# Fitting a nanobody to the helices of an HPt domain

A surface that mixes oily and polar side chains poses a double problem: a binder has to cover the hydrocarbon without stranding polar groups away from water. The target here, an HPt domain-containing protein from Oceanospirillaceae, offered such a surface, with methionines and leucines beside glutamate and asparagine. All structures and binding effects described here were computed, not measured in a laboratory.

Target sequence: MIDLDSLNMLKDIMEEEFQPLIELYIRDSDRRFPEMRQALQEGDCESVRMTVHSFKGASSNVCAVELAEQAYSVEKMAIAGDTAHLRGAIDELEQSYLRVRQQLNSLL

Starting nanobody (VHH): EVQLVESGGGLVQAGGSLRLSCAASGSKHTILTMGWYRQAPGKQRVVVASISILGKATYSNSVKGRFTISRDNAKNTVYLQMNSLKPEDTAVYYCWLTLSLFREYWGQGTQVTVSS

Structure prediction before any mutation:
């Protein structure tokens, strides 16, 4: 999901700020997926939308552009109230996020 | 404290061009994403374009092919070259940037008016 060359460039640019940024991104993102699933279980598509919107922005900030694009697709489903497909889309998004998470951790 | 200074807005005829710029000062931290949002009369503020610290640009569908975002990291400045302007592009354009996941800064906005 992230090009390793891009990630190394980000690390070089940010120096000491890289590790705190990545740790914050991971901490917040790990919390967001259970939050989205709980909101969906309660039928609260607006909370799903808000949470995935925040995840999309955070993913863009760490240069995970493809992950952010996938998050936008999930956001559009939440706006439309498409609960039939939303759980599967959240599951797929988390799988993609976990691959990105592993890449980010390898550089800490 | 980060301060954003926007410039380059104004009145232009349809088909014309404008170049917006936004200079950030006062930041002690790396600026991650920079970009532009716009708000047309009676509508919500929406993203126009953004550009990552690595130079990766993203555009809304309504401006792809007509607008180009760029940034100069040495000057902490973001630019929006707007070509082939249409009356529907009329809006207040806001510069925006992020220092960390929790800190965002917004410019005061600059008016762009496109007459037919």
């Amino acid at each position: 999901m992230i090009d390793l060359d891009s990630l190394n460039m980000l690390k070089d640019i940010m120096e000491e700020e890289f590790q705190p940024l990545i740790e914050l991104y991971i901490r917040d993102s790990d919390r967001r997926f259970p939050e989205m699933r709980q909101a969906l279980q309660e039928g609260d598509c607006e909370s799903v939308r808000m949470t995935v919107h925040s995840f999309k922005g955070a993913s863009s900030n760490v240069c995970a552009v493809e992950l952010a694009e996938q998050a936008y697709s999930v956001e559009k489903m939440a706006i439309a109230g498409d609960t039939a497909h939303l759980r599967g889309a959240i599951d797929e998004l988390e799988q993609s996020y976990l691959r990105v998470r592993q890449q980010l951790n390898s550089l800490l | 404290e980060v301060q954003l200074v926007e410039s380059g807005g104004g009145l232009v005829q349809a088909g014309g061009s404008l170049r917006l710029s936004c200079a950030a000062s006062g930041s002690k931290h790396t600026i991650l994403t920079m970009g532009w949002y716009r708000q047309a009369p009676g509508k919500q503020r929406v993203v126009v374009a953004s550009i990552s610290i690595l130079g990766k640009a993203t555009y809304s569908n309504s401006v792809k092919g007509r607008f180009t975002i760029s940034r100069d990291n040495a000057k902490n400045t973001v630019y929006l070259q707007m070509n082939s302007l249409k009356p529907e592009d009329t809006a207040v354009y806001y510069c925006w940037l992020t220092l960390s996941l929790f800190r965002e800064y917004w410019g005061q906005g600059t008016q762009v008016t496109v007459s037919s």

Numbering runs sequentially along each chain, without an antibody scheme. In the starting model, the binder's CDR1 loop hydrogen-bonded to target Glu17 and Asn61, CDR2 lay against target Met9 and Ile13, and CDR3 covered target Leu21, Leu24 and Tyr25. Each round made one replacement in the parent, the best binder up to that point.

## Round 1: T33I

There was reason to expect that T33I would make binding much weaker. In CDR1, the parent's Thr33 hydrogen-bonded to target Asn61. Isoleucine is larger and has no hydroxyl to offer, a plausible cause, although the variant could not be placed reliably on the target.

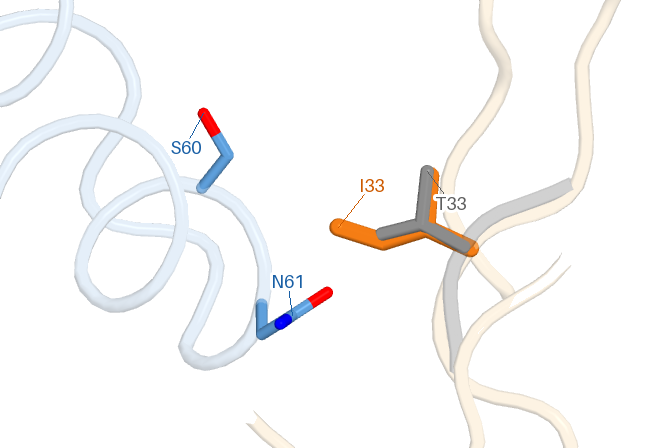
T33I laid onto the parent's pose near target Ser60 and Asn61, with the old side chain gray, the new one orange and target residues blue. Here and below, any dashes link polar atoms that lie close in one sampled model; a bond that most other predictions lack is treated as absent in the text.

## Round 2: T33V

The binder with T33V was predicted to bind far less avidly than the parent. Its position on the target was also uncertain. Valine nearly matches threonine in shape, with a methyl for the hydroxyl, so the missing hydrogen bond to target Asn61 seemed a likelier cause than bulk.

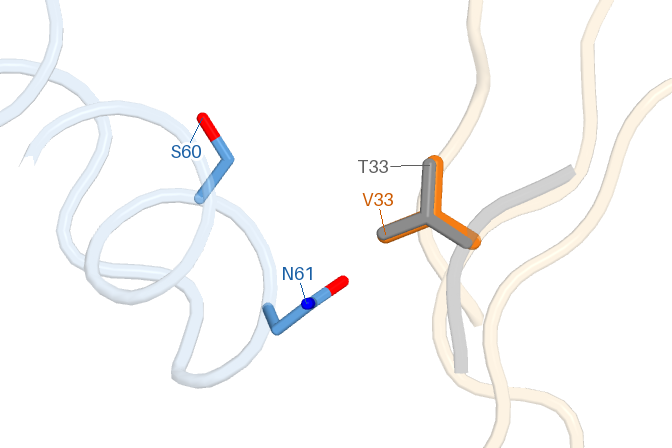
T33V laid onto the parent's pose, beside target Ser60 and Asn61.

## Round 3: T30R

Following T30R, the modelled complex was more stable. Thr30 in CDR1 had touched target Met14 and hydrogen-bonded to Glu17 through both side chain and backbone. Arginine kept the Met14 contact and the backbone bond, formed salt bridges with target Glu15 and Glu17, and hydrogen-bonded to the backbone of Ile13. A long, positive side chain appeared to suit this acidic patch, and T30R was carried forward.

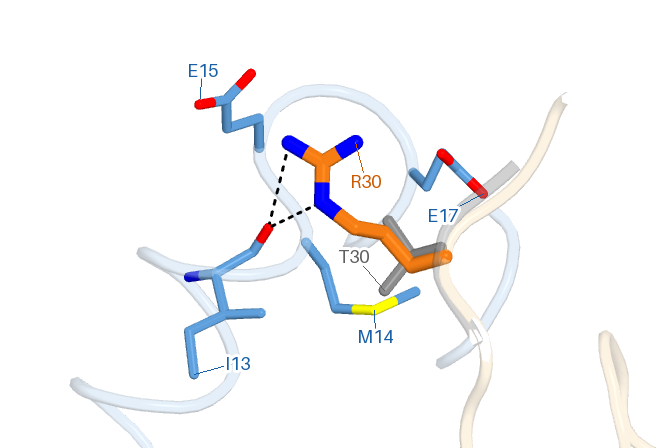
T30R with target Ile13, Met14, Glu15 and Glu17.

## Round 4: K56R

K56R was expected to make binding neither stronger nor weaker. Lys56 in CDR2 only grazed target Val65, and arginine did the same. The replacement preserved the charge and found no new partner, so the parent kept its lysine.

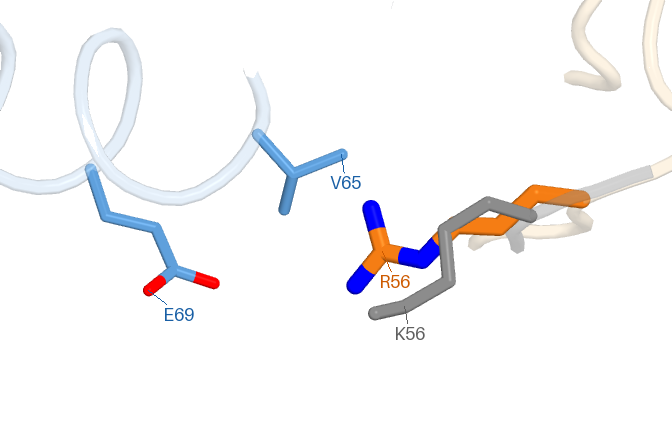
K56R with target Val65 and Glu69.

## Round 5: L54Q

With L54Q, the binder was predicted to hold the target much less avidly. Leu54 in CDR2 had rested against target Ser6, Met9, Leu10 and Cys63. Glutamine touched Met9, Leu10 and Ile13 and hydrogen-bonded to the backbone of Ser6, while CDR3 contacts also shifted. The new bond probably could not repay the cost of moving an amide from water into mostly nonpolar surroundings.

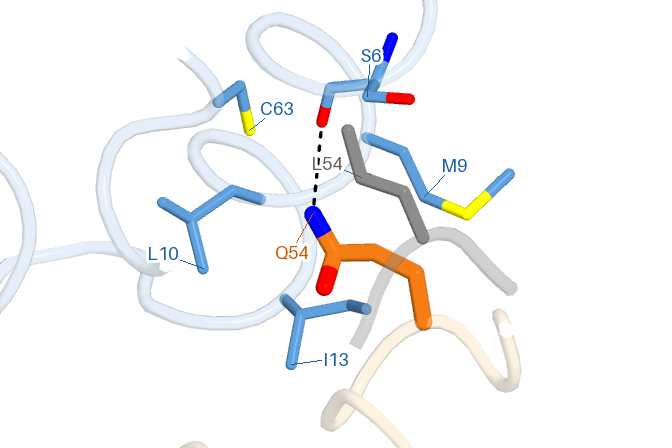
L54Q with target Ser6, Met9, Leu10, Ile13 and Cys63.

## Round 6: R30D

After R30D, the computed complex was far less stable. The parent's Arg30 had paired with target Glu15 and Glu17, and aspartate would bring a negative charge toward those same carboxylates. Repulsion was a reasonable inference, but no dependable model of the variant's contacts emerged.

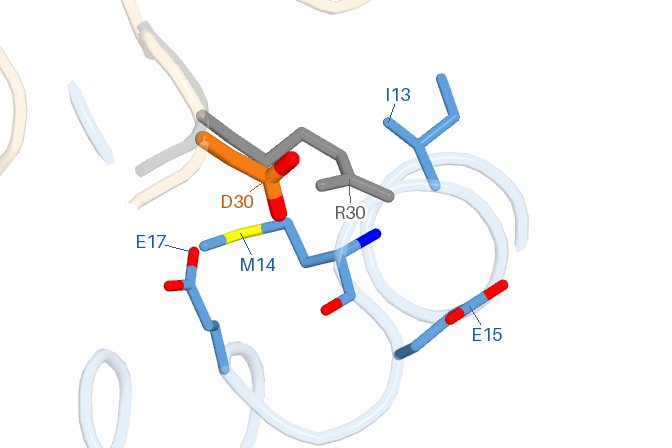
R30D with target Ile13, Met14, Glu15 and Glu17.

## Round 7: T33I

On the parent carrying Arg30, there was reason to expect that T33I would greatly weaken binding. It again removed the hydroxyl that bonded to target Asn61, and again left the binding geometry unresolved. The salt bridges added nearby in CDR1 apparently could not compensate.

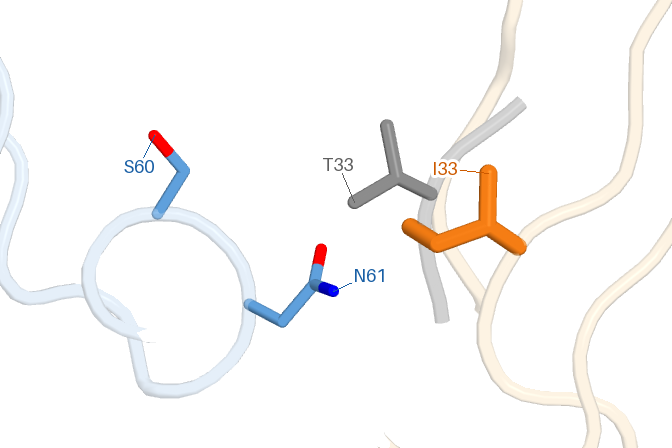
T33I with target Ser60 and Asn61.

## Round 8: L54I

The binder with L54I was predicted to bind more avidly than the parent. Isoleucine retained leucine's contacts with target Ser6, Met9, Leu10 and Cys63 and added Ile13, while binder Lys56 gained a hydrogen bond to target Ser6. Since the two side chains are isomers, branching nearer the backbone probably gave a better fit. L54I joined T30R in the parent.

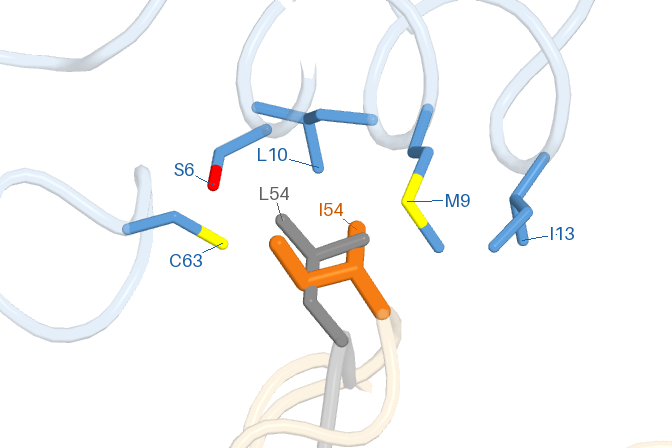
L54I with target Ser6, Met9, Leu10, Ile13 and Cys63.

## Round 9: L32V

Following L32V, the modelled complex was less stable. Leu32 in CDR1 had spanned target Met14, Leu21 and Asn61, whereas valine reached only Asn61. Binder Ile54 also lost target Cys63, and binder Leu101 lost target Leu24. Valine seemed too short to reach leucine's nonpolar partners.

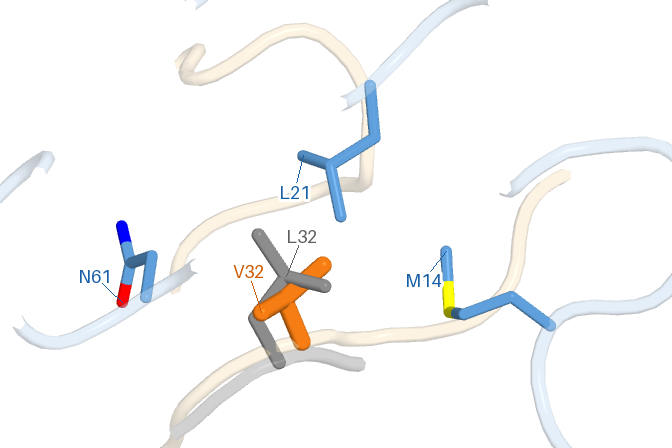
L32V with target Met14, Leu21 and Asn61.

## Round 10: L101F

L101F was expected to weaken binding. In CDR3, Leu101 had lain against target Leu21, Leu24, Tyr25, Ala58 and Asn61, with its backbone hydrogen-bonded to Asn61. Phenylalanine merely brushed Leu24, suggesting that it did not fit leucine's place. The binder's neighbouring Phe102 picked up target Leu21 and Asn61 but left Asp28, and binder Ser100 replaced His29 as a partner of target Glu17.

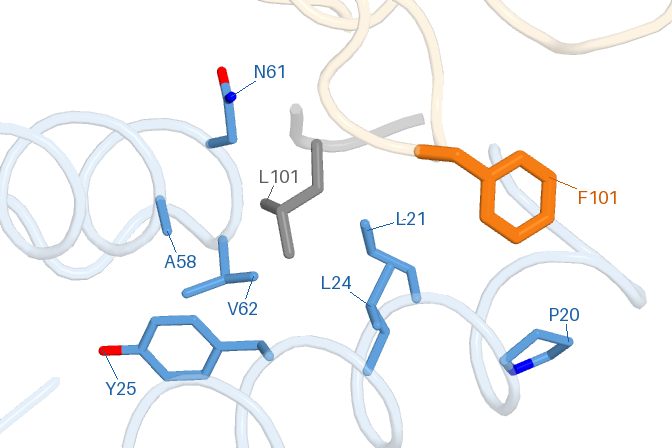
L101F with target Leu21, Leu24, Tyr25, Ala58 and Asn61.

## Round 11: L101I

The binder with L101I was predicted to bind about as avidly as the parent. Isoleucine also gave up leucine's contacts, apart from a light touch on target Leu24, and CDR1 lost some interactions. Binder Phe102 gained target Leu21, Tyr25 and Asn61, which may have offset the losses. The replacement was not kept.

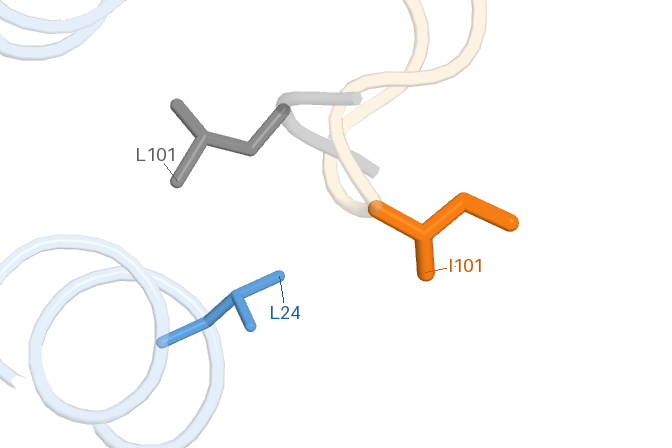
L101I near target Leu24, with the parent laid onto the new pose.

## Round 12: L32E

After L32E, the computed complex was much less stable. Like valine, glutamate kept only target Asn61, losing Met14 and Leu21. The bond from binder His29 to target Glu17 also disappeared. Placing a carboxylate beside nonpolar residues probably added a penalty beyond the lost packing.

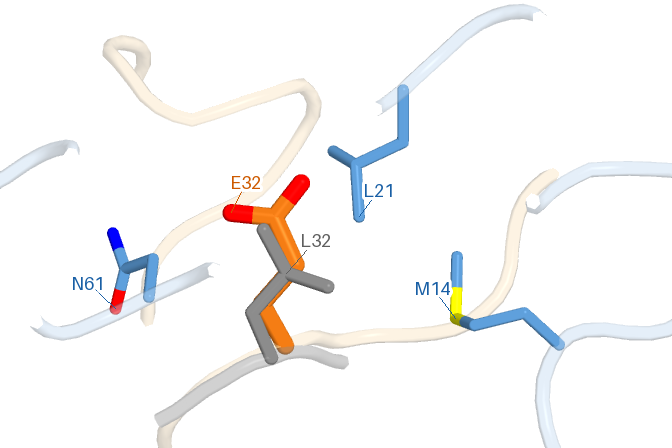
L32E with target Met14, Leu21 and Asn61.

## Round 13: I54V

There was reason to expect weaker binding from I54V. Valine still touched target Met9, Leu10 and Cys63 but no longer Ser6 or Ile13, and binder Lys56 lost its bond to Ser6. Valine shares isoleucine's branching, so the extra carbon appeared to matter too.

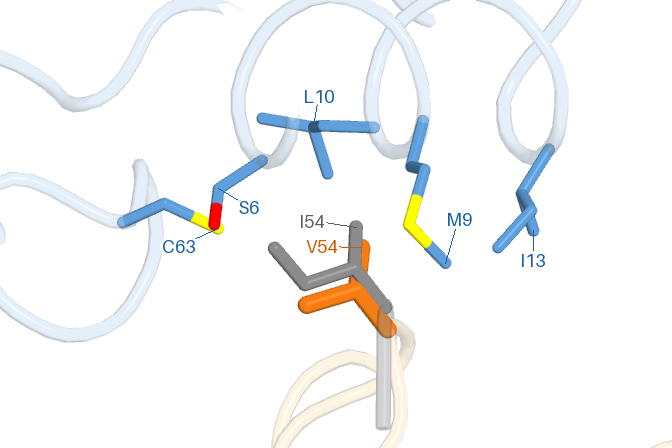
I54V with target Ser6, Met9, Leu10, Ile13 and Cys63.

## Round 14: I54R

With I54R, the binder was predicted to bind far less avidly than the parent. No trustworthy arrangement of the complex was found. A long, charged side chain was presumably ill suited to target Met9, Leu10 and Ile13, the oily patch that isoleucine had covered.

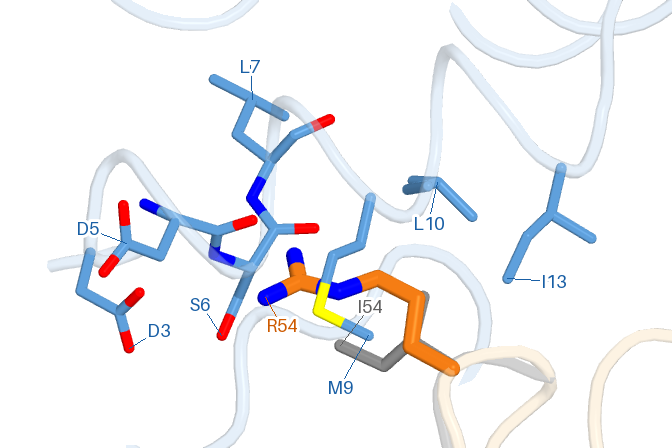
I54R laid onto the parent's pose, near target Ser6, Met9, Leu10 and Ile13.

## Round 15: T98L

Following T98L, the modelled complex was less stable. Thr98 in CDR3 had hydrogen-bonded to target Asn61, which leucine scarcely met. In CDR2, Ile54 lost target Cys63 and Lys56 lost its bond to target Ser6. As at binder position 33, removing a hydroxyl near Asn61 probably contributed.

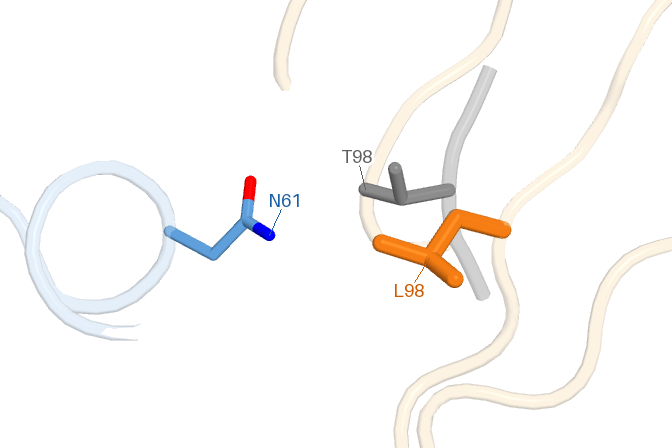
T98L with target Asn61.

## Round 16: L101N

There was reason to expect that L101N would strengthen binding, and it was carried forward. Asparagine only skimmed target Leu24, surrendering leucine's broad contact, while binder Phe102 gained target Leu21 and Tyr25. Binder His29 lost its bond to target Glu17, and Arg30 its salt bridge to target Glu15.

A small polar residue may tolerate displacement toward water better than an oily one. However, Phe102 also gained ground with L101F and L101I, so contacts alone did not explain the improvement.

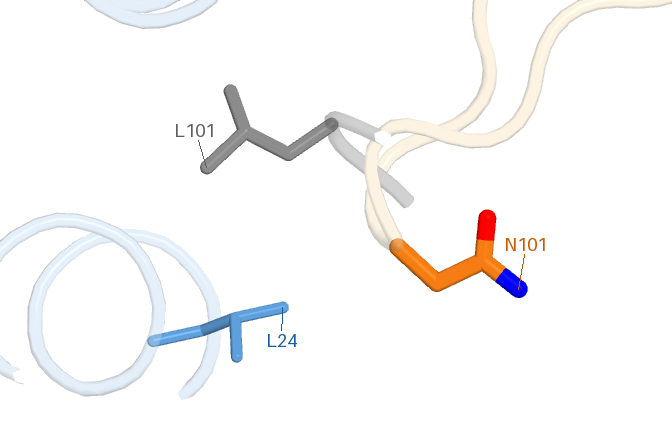
L101N near target Leu24, with the parent laid onto the new pose.

## Round 17: F102L

The binder with F102L was predicted to bind less avidly than the parent. Phe102 in CDR3 had covered target Leu21, Leu24, Tyr25, Ala58 and Asn61. Leucine kept the others but missed Ala58 and Asn61, suggesting that the broad aromatic ring filled this surface better.

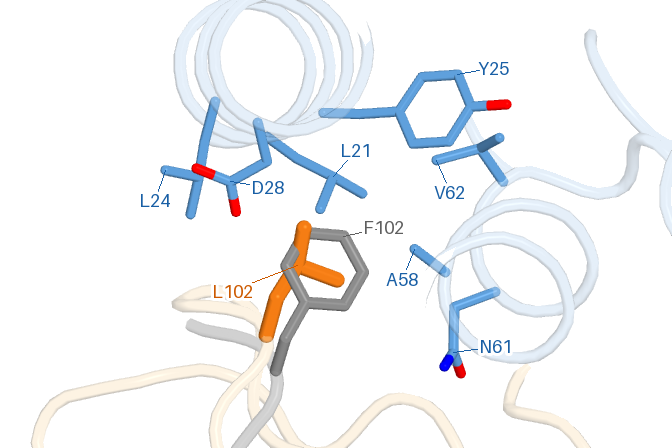
F102L with target Leu21, Leu24, Tyr25, Ala58 and Asn61.

## The design with T30R, L54I and L101N

The best design combined T30R, L54I and L101N. It was predicted to bind much more strongly than the starting nanobody, and its interface was modelled with confidence.

Final sequence: EVQLVESGGGLVQAGGSLRLSCAASGSKHRILTMGWYRQAPGKQRVVVASISIIGKATYSNSVKGRFTISRDNAKNTVYLQMNSLKPEDTAVYYCWLTLSNFREYWGQGTQVTVSS

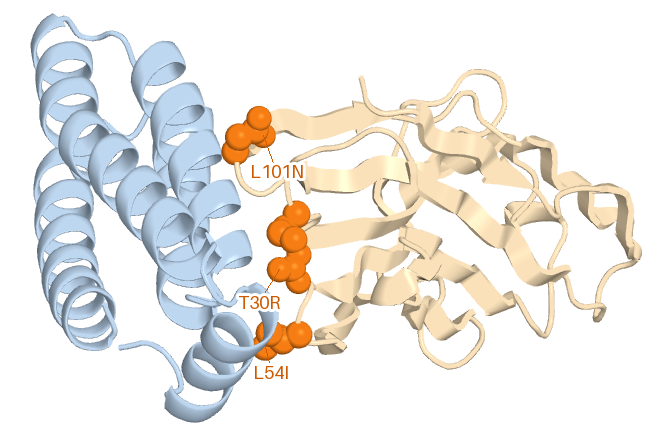
The whole final complex, with the target pale blue, the binder pale orange and the changed side chains as orange spheres.

## What this target wants from a binder

At the polar sites, the predictions favored arginine at binder position 30, paired with target Glu17, and threonine at 33, hydrogen-bonded to target Asn61. Threonine also did better than leucine at 98, although in the final model it only rested against Asn61.

At the nonpolar sites, they favored closely fitted binder side chains: Leu32 against target Met14 and Leu21, Ile54 against target Met9, Leu10 and Ile13, and Phe102 across target Leu21, Leu24, Tyr25 and Ala58. Beside that ring, asparagine was the best residue tried at 101 despite making little contact. Arginine offered no advantage over lysine at 56.

The predictions argued against a negative charge at binder position 30, loss of the hydroxyl at 33, charged or polar residues at 32 and 54, an aromatic ring at 101, and smaller side chains at 32, 54 and 102.